# Nanobody replacements against a Burkholderiales N-acetyltransferase

Target, an N-acetyltransferase or one domain of it: MEVTDNPQRQQFELRLDGQVAAIAQYRLQGDTIYFTHTEVQPGHEGQGLGSKIAKGALDNVKGRNLQVVAQCEFIAGYIAKHPEYGALLVK

Starting nanobody: DVQLQESGGGLVQAGGSLRLSCAASGSIESFIVPGWWRQAPGKEREFVARISYSGNTELADSVKGRFTISIDSAENTLALQMNRLKPEDTAVYYCFAIDLSLYWGQGTQVTVSS

Predicted complex (target, then binder):
């Protein structure tokens, strides 16, 4: 299971058995990444994949020294449960 | 800067109820995810509940069926209704909110006696 950045589609992707199972869409503007939509693909629900893609995306952003605007409830909800990522939010 | 202030804490007997409120200096509805965390003496912080602007809620398993989170738009407050309280619910309860940043209140003490 791997979370990767796809800049051509402007989204993070989580792959399961070679298939995209979850996405976190974004818009990058300068050093700020705006998370706009997160979804788990049909047939992959109930496996914690939403939490996994949120974590993978936020860890990637942290490694790149980007600031985050959480415009989707999924990413904001993940930060609410993992407030250590609050340091990434734009201030 | 956003300021959050909790109220409604106190001492209550097991089986009783309390309603916590959190007032915000800005519009509470402008936050993407407001909610509550708690910390019992000598323990790590524990997530309690959150509500999104769309009305979707999440509660910790330990409080499901007993606690309800809501936003009162007319009063500009976040509320936590706590029913069937147990001694294990004894903690300082912190309001939080997320918009551009993560904001915390100062906390309110809830003590549940046996």
């Amino acid at each position: 299971m791997e979370v990767t950045d796809n800049p051509q589609r402007q989204q993070f992707e989580l792959r399961l058995d070679g298939q995209v199972a979850a996405i976190a869409q974004y818009r990058l503007q300068g050093d700020t990444i705006y998370f706009t939509h997160t979804e788990v693909q049909p047939g992959h629900e109930g496996q914690g994949l939403g939490s996994k893609i949120a974590k993978g995306a936020l860890d990637n952003v942290k490694g790149r020294n980007l600031q985050v605007v959480a415009q989707c409830e999924f990413i904001a909800g993940y930060i609410a449960k993992h407030p250590e990522y609050g340091a990434l939010l734009v201030k | 800067d956003v300021q959050l202030q909790e109220s409604g804490g106190g001492l209550v007997q097991a089986g009783g109820s309390l309603r916590l409120s959190c007032a915000a200096s800005g519009s509470i509805e402008s936050f993407i995810v407001p909610g509550w965390w708690r910390q019992a003496p000598g323990k790590e912080r524990e997530f309690v509940a959150r509500i999104s602007y769309s009305g979707n809620t999440e509660l910790a398993d330990s409080v499901k069926g007993r606690f309800t989170i809501s936003i009162d738009s007319a009063e500009n407050t976040l509320a936590l209704q706590m029913n069937r309280l147990k001694p294990e619910d004894t903690a300082v309860y912190y309001c939080f909110a997320i918009d551009l940043s993560l904001y915390w209140g100062q906390g309110t003490q809830v003590t549940v006696s046996s």

The target's site combines a helical face (Glu73, Ala76, Gly77, Ile79, Ala80, Lys81, Pro83, Gly86), a strand (Val69, Ala70) and loops (Gln71, Cys72, Leu89 to Lys91). Numbering is sequential along each chain, not by an antibody scheme. Residues named from 68 to 91 are the target's; all others are the binder's.

The starting design, our initial lead, meets the helical face with all three CDRs and framework residues Trp37 and Phe47. Every structure here, and every gain or loss in binding, is computed rather than measured.

## Ile32Gly, Tyr53Arg, Ser101Ala

Problem: Which binds more strongly, the current lead or a variant with glycine in place of Ile32, arginine in place of Tyr53 and alanine in place of Ser101?

Solution: The lead, by a wide predicted margin. The variant cannot be placed reliably. Glycine removes a CDR1 side chain resting on Gln71, Glu73 and Ala76, plausibly the main cost, since Tyr53 and Ser101 only graze the target.

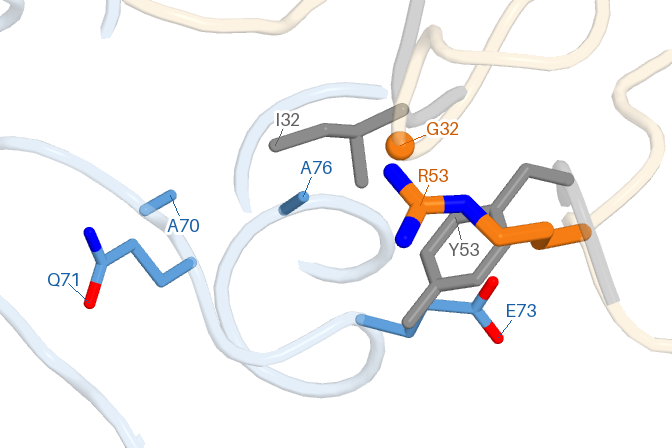
Replacements at 32 and 53 near Gln71, Glu73 and Ala76, with old side chains gray, new ones orange and target residues blue. The close-ups each come from a single predicted structure, whose polar contacts are dashed; the discussion ignores those that don't recur across predictions.

## Ile32Val, Ile98Leu

Problem: Which way do valine in place of Ile32 and leucine in place of Ile98 push binding?

Solution: Sharply downward in the prediction, leaving no dependable pose. Ile98, in CDR3, lies against Ala76, Ile79 and Ala80. Both replacements stay hydrophobic, so shape may matter, but either could be responsible.

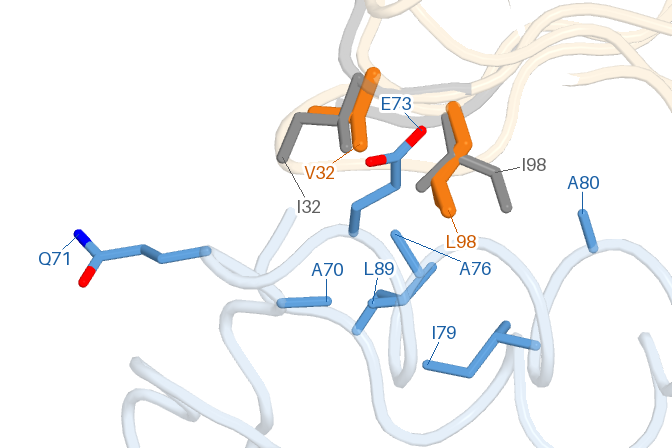
Replacements at 32 and 98 near Glu73, Ala76, Ile79 and Ala80.

## Ile98Met, Leu100Ile, Ser101Asn

Problem: Is there a penalty for methionine in place of Ile98, isoleucine in place of Leu100 and asparagine in place of Ser101?

Solution: Yes, a large one is predicted, and the pose is uncertain. Leu100 and Ser101 only brush Leu89 and its neighbors, so suspicion falls on flexible methionine replacing the well-seated Ile98.

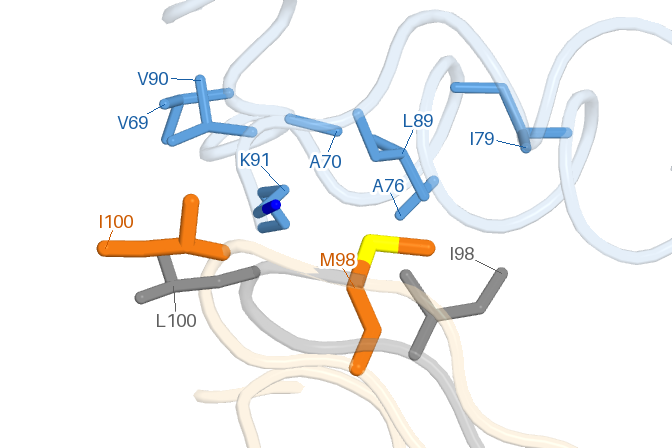
Replacements at 98 and 100 near Ala76, Ile79, Leu89 and Val90.

## Ile98Tyr, Ser101Asp

Problem: How does a variant with tyrosine in place of Ile98 and aspartate in place of Ser101 rank against the current lead?

Solution: The lead is expected to bind far more strongly. No trustworthy pose emerges. Tyrosine may crowd the helix, and aspartate brings charge near nonpolar Leu89 and Val90.

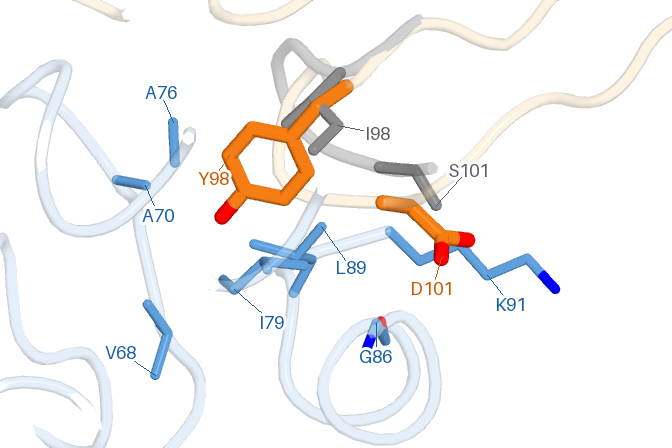
Tyr98 and Asp101, laid onto the earlier pose, near Ala76, Ile79, Leu89 and Lys91.

## Tyr53Lys, Ser101Gly

Problem: In which direction do lysine in place of Tyr53 and glycine in place of Ser101 move binding?

Solution: Steeply upward in the prediction, making this the current lead. Both positions still only skim the target, but Leu100 gains packing on Val69 and Lys91 and a backbone hydrogen bond with Lys91. Glycine's flexibility may let CDR3 settle closer, while lysine could complement Glu73's charge; their shares are unresolved.

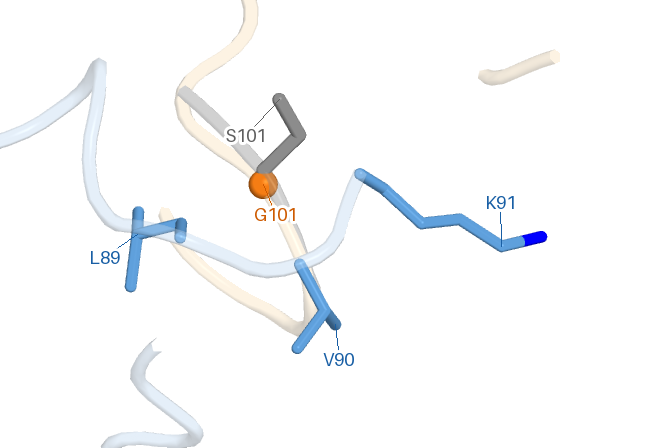
Glycine in place of Ser101, near Leu89, Val90 and Lys91.

## Ile32Phe, Ser52Ile

Problem: Do phenylalanine in place of Ile32 and isoleucine in place of Ser52 carry a penalty?

Solution: Yes, a heavy computed one. Phe32 keeps no lasting contact where isoleucine touched Gln71, Glu73 and Ala76, suggesting the ring fits poorly. In CDR2, Ile52 still lies against Glu73 but lacks serine's hydrogen bond.

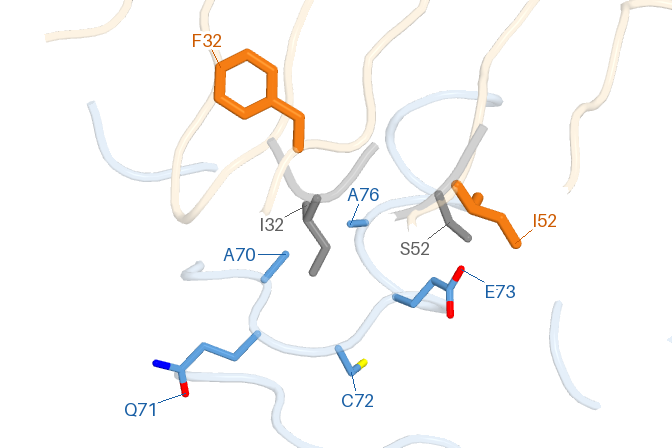
Replacements at 32 and 52 near Gln71, Glu73 and Ala76.

## Leu100Ala, Leu102Met

Problem: Which is stronger, the current lead or a variant with alanine in place of Leu100 and methionine in place of Leu102?

Solution: The lead is predicted to be much stronger. Ala100 keeps the backbone bonds to Val90 and Lys91 but stops packing on Val69 and Val90. Met102 loses Gly86, and framework Trp104 leaves Pro83. Backbone pairing apparently needs hydrophobic support.

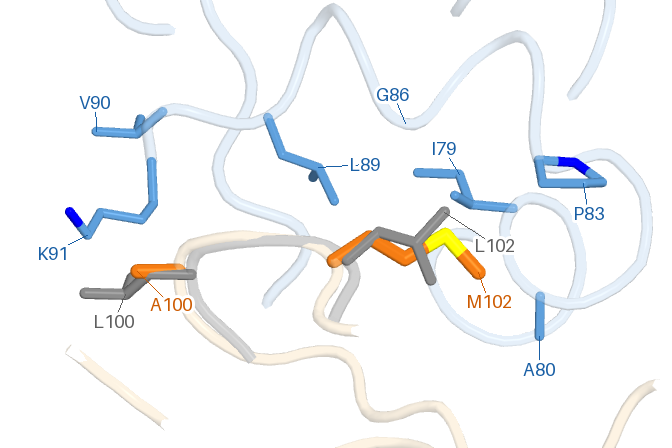
Replacements at 100 and 102 near Pro83, Gly86, Val90 and Lys91.

## Ser54Lys, Gly101Met

Problem: Where do lysine in place of Ser54 and methionine in place of Gly101 take binding?

Solution: Far downward in the model. Ser54's hydrogen bonds to Glu73 vanish, and lysine makes no stable contact despite its opposite charge. Met101 reaches Val90 and Lys91, but Ile32 loses Gln71, Trp37 loses Lys81 and Leu100 loses packing on Val90, suggesting a shifted fit.

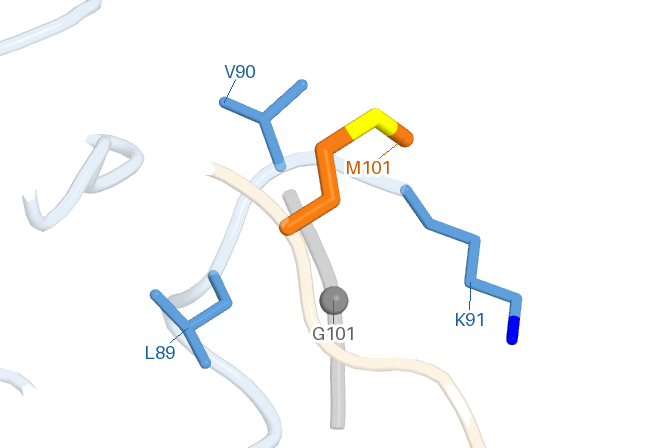
Methionine in place of Gly101, near Leu89, Val90 and Lys91.

## Phe96Asp, Leu100Ile

Problem: Is there a cost to aspartate in place of Phe96 and isoleucine in place of Leu100?

Solution: Yes, a large predicted cost, with no reliable pose. Aspartate puts charge where a ring covered Ala80, and isoleucine's branching near the backbone could disturb pairing with Val90 and Lys91.

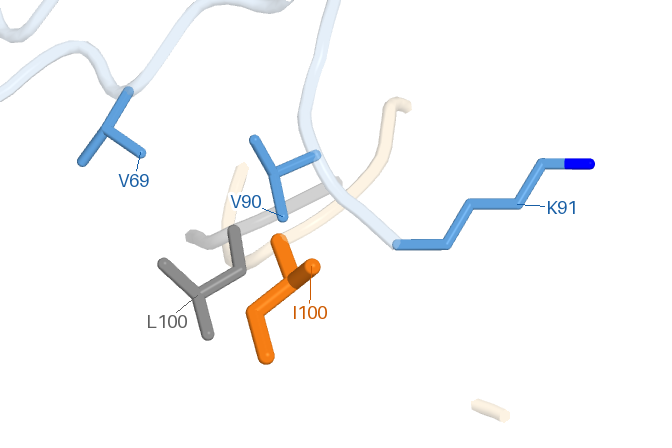
Isoleucine in place of Leu100, near Val69, Val90 and Lys91.

## Glu29Leu, Ser52Val

Problem: How does a variant with leucine in place of Glu29 and valine in place of Ser52 compare with the current lead?

Solution: The variant is predicted to be stronger and becomes the lead. Position 29 has no persistent contact either way. Val52 gives up the hydrogen bond to Glu73 but keeps the packing, and Arg50 gains contact with Ala80. That bond seems dispensable, though the contacts do not fully explain the gain.

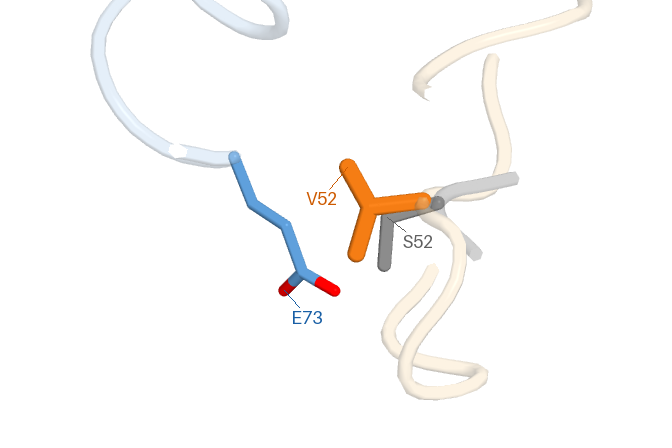
Valine in place of Ser52, beside Glu73.

## Ser54Thr, Gly101Ser, Leu102Ile

Problem: Which way does binding move with threonine in place of Ser54, serine in place of Gly101 and isoleucine in place of Leu102?

Solution: The prediction falls sharply. Thr54 keeps one hydrogen bond to Glu73 but loses the backbone one, and Ile102 merely grazes Pro83 and Gly86. With serine back at 101, Leu100 loses its backbone bond to Lys91, consistent with glycine enabling it.

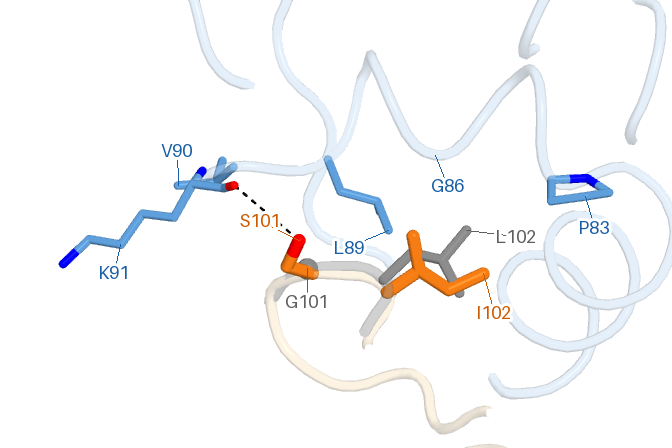
Replacements at 101 and 102 near Pro83, Gly86, Leu89 and Lys91.

## Ile32Val, Pro34Lys, Tyr103Trp

Problem: Any penalty for valine in place of Ile32, lysine in place of Pro34 and tryptophan in place of Tyr103?

Solution: None; a bonus is predicted, and this becomes the current lead. Trp103 packs on Lys91, which tyrosine only brushed, perhaps because the broader ring covers lysine's hydrocarbon stem. Val32 keeps Glu73 and Ala76 but releases Gln71 and Cys72, Arg50 leaves Ala80, and position 34 remains without steady contact. Valine's tolerance here points to Leu98 in the earlier pairing.

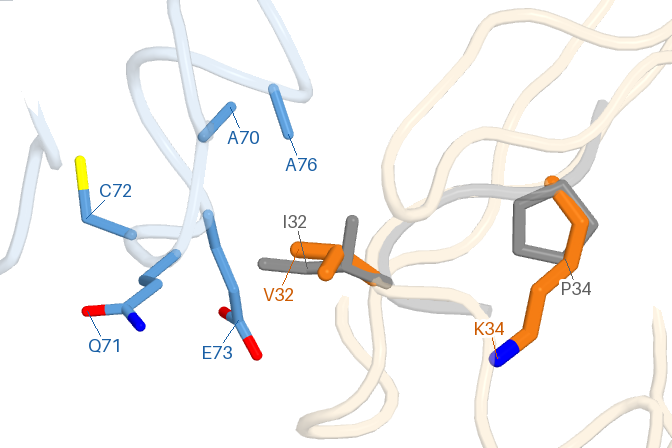
Replacements at 32 and 34 near Gln71, Cys72, Glu73 and Ala76.

## Glu58Asp, Ile98Gln

Problem: Which ranks higher, the current lead or a variant with aspartate in place of Glu58 and glutamine in place of Ile98?

Solution: The lead, with far stronger predicted binding. The variant's placement is uncertain. Shorter aspartate may miss Glu58's salt bridge with Lys81, while glutamine brings a polar amide to a nonpolar patch.

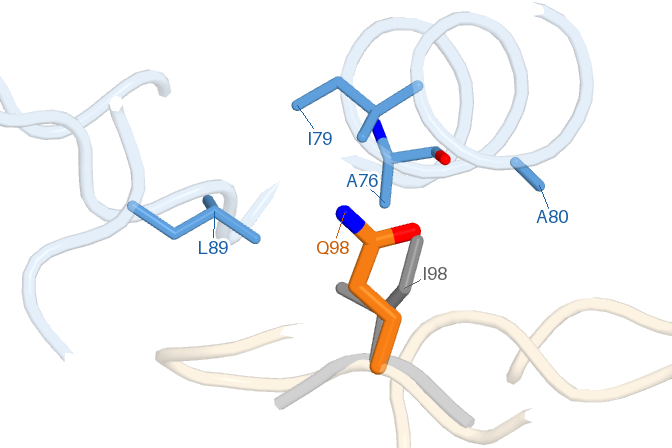
Glutamine in place of Ile98, laid onto the earlier pose, near Ala76, Ile79 and Ala80.

## Val52Leu, Leu100Lys, Leu102Val

Problem: In which direction do leucine in place of Val52, lysine in place of Leu100 and valine in place of Leu102 push binding?

Solution: Strongly downward, as computed. Lys100 loses leucine's packing and both backbone bonds, Val102 trades Pro83 and Gly86 for Leu89, and Trp37 and Trp104 each lose a contact. Leu52 stays on Glu73 and Lys53 gains a backbone bond there, so the damage probably starts in CDR3.

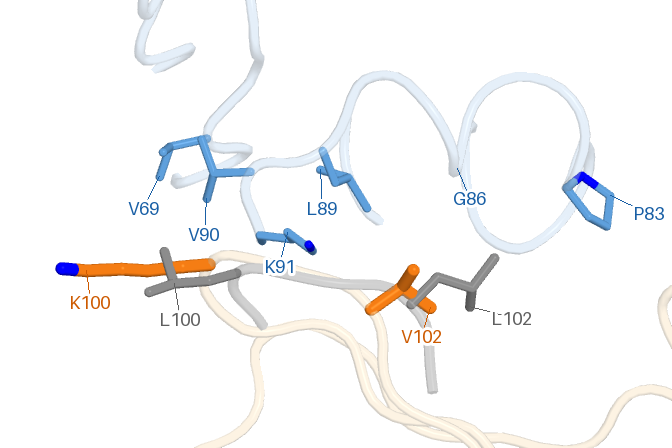
Replacements at 100 and 102 near Val69, Pro83, Leu89 and Val90.

## Val32Gln, Ser54Lys, Gly101Trp

Problem: Does binding pay for glutamine in place of Val32, lysine in place of Ser54 and tryptophan in place of Gly101?

Solution: Yes, heavily in the prediction, and no convincing pose remains. All three enlarge small residues, plausibly disrupting packing on Ala76, hydrogen bonding to Glu73 and the CDR3 backbone's fit.

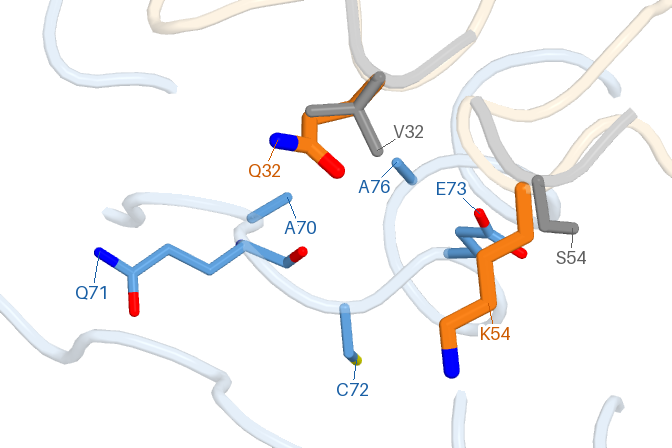
Gln32 and Lys54, laid onto the earlier pose, near Glu73 and Ala76.

## Ser54Arg, Ile98Val

Problem: Which binds better, the current lead or a variant with arginine in place of Ser54 and valine in place of Ile98?

Solution: The lead is expected to be stronger. Arg54 keeps the backbone bond to Glu73 and forms a salt bridge, but Val98 holds only Ala76, losing Ile79 and Ala80. The lost packing may outweigh the new charge pair.

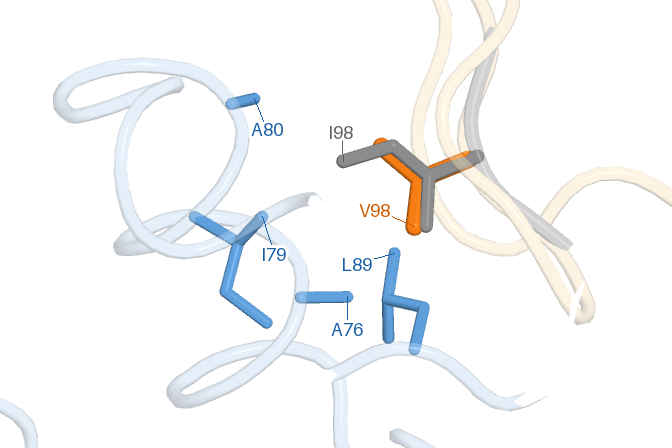
Valine in place of Ile98, near Ala76, Ile79 and Ala80.

## What the target asks of a binder

The best design carries Leu29, Val32, Lys34, Val52, Lys53, Gly101 and Trp103. It has a confidently modelled interface and is predicted to bind far better than the start.

Final sequence: DVQLQESGGGLVQAGGSLRLSCAASGSILSFVVKGWWRQAPGKEREFVARIVKSGNTELADSVKGRFTISIDSAENTLALQMNRLKPEDTAVYYCFAIDLGLWWGQGTQVTVSS

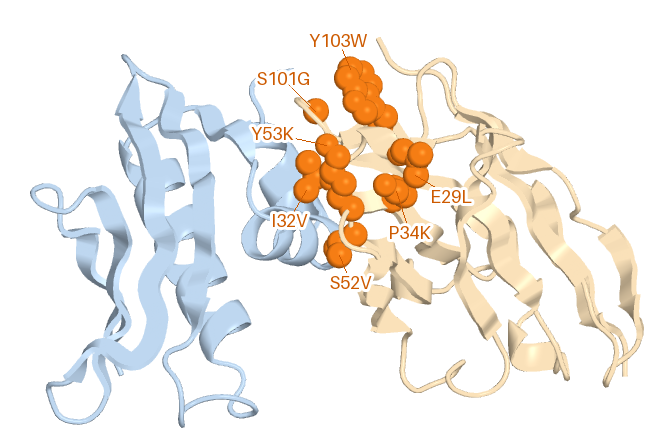
The final complex, with target pale blue, binder pale orange and changed side chains as orange spheres.

Replacements always come in groups here, so preferences at single positions are inferences. On the helical face, the predictions favor closely fitted hydrophobic side chains: valine or isoleucine at 32, Val33 on Ala76, Phe96 on Ala80, Leu102 on Pro83 and Gly86, and especially Ile98, since every variant changing it ranks lower. Framework Trp37, Phe47 and Trp104 cover Lys81 and Pro83.

They also favor Ser54 hydrogen bonding to Glu73 with Val52 alongside, and Glu58 pairing with Lys81. At the target's tail, they favor Leu100 packing and pairing backbones with Val90 and Lys91, flexible Gly101 next to it, and Trp103 on Lys91.

The predictions argue against bulk at 32 or 101, polar or charged groups at 96, 98 or 100, and assuming that similar hydrophobic side chains are interchangeable in CDR3.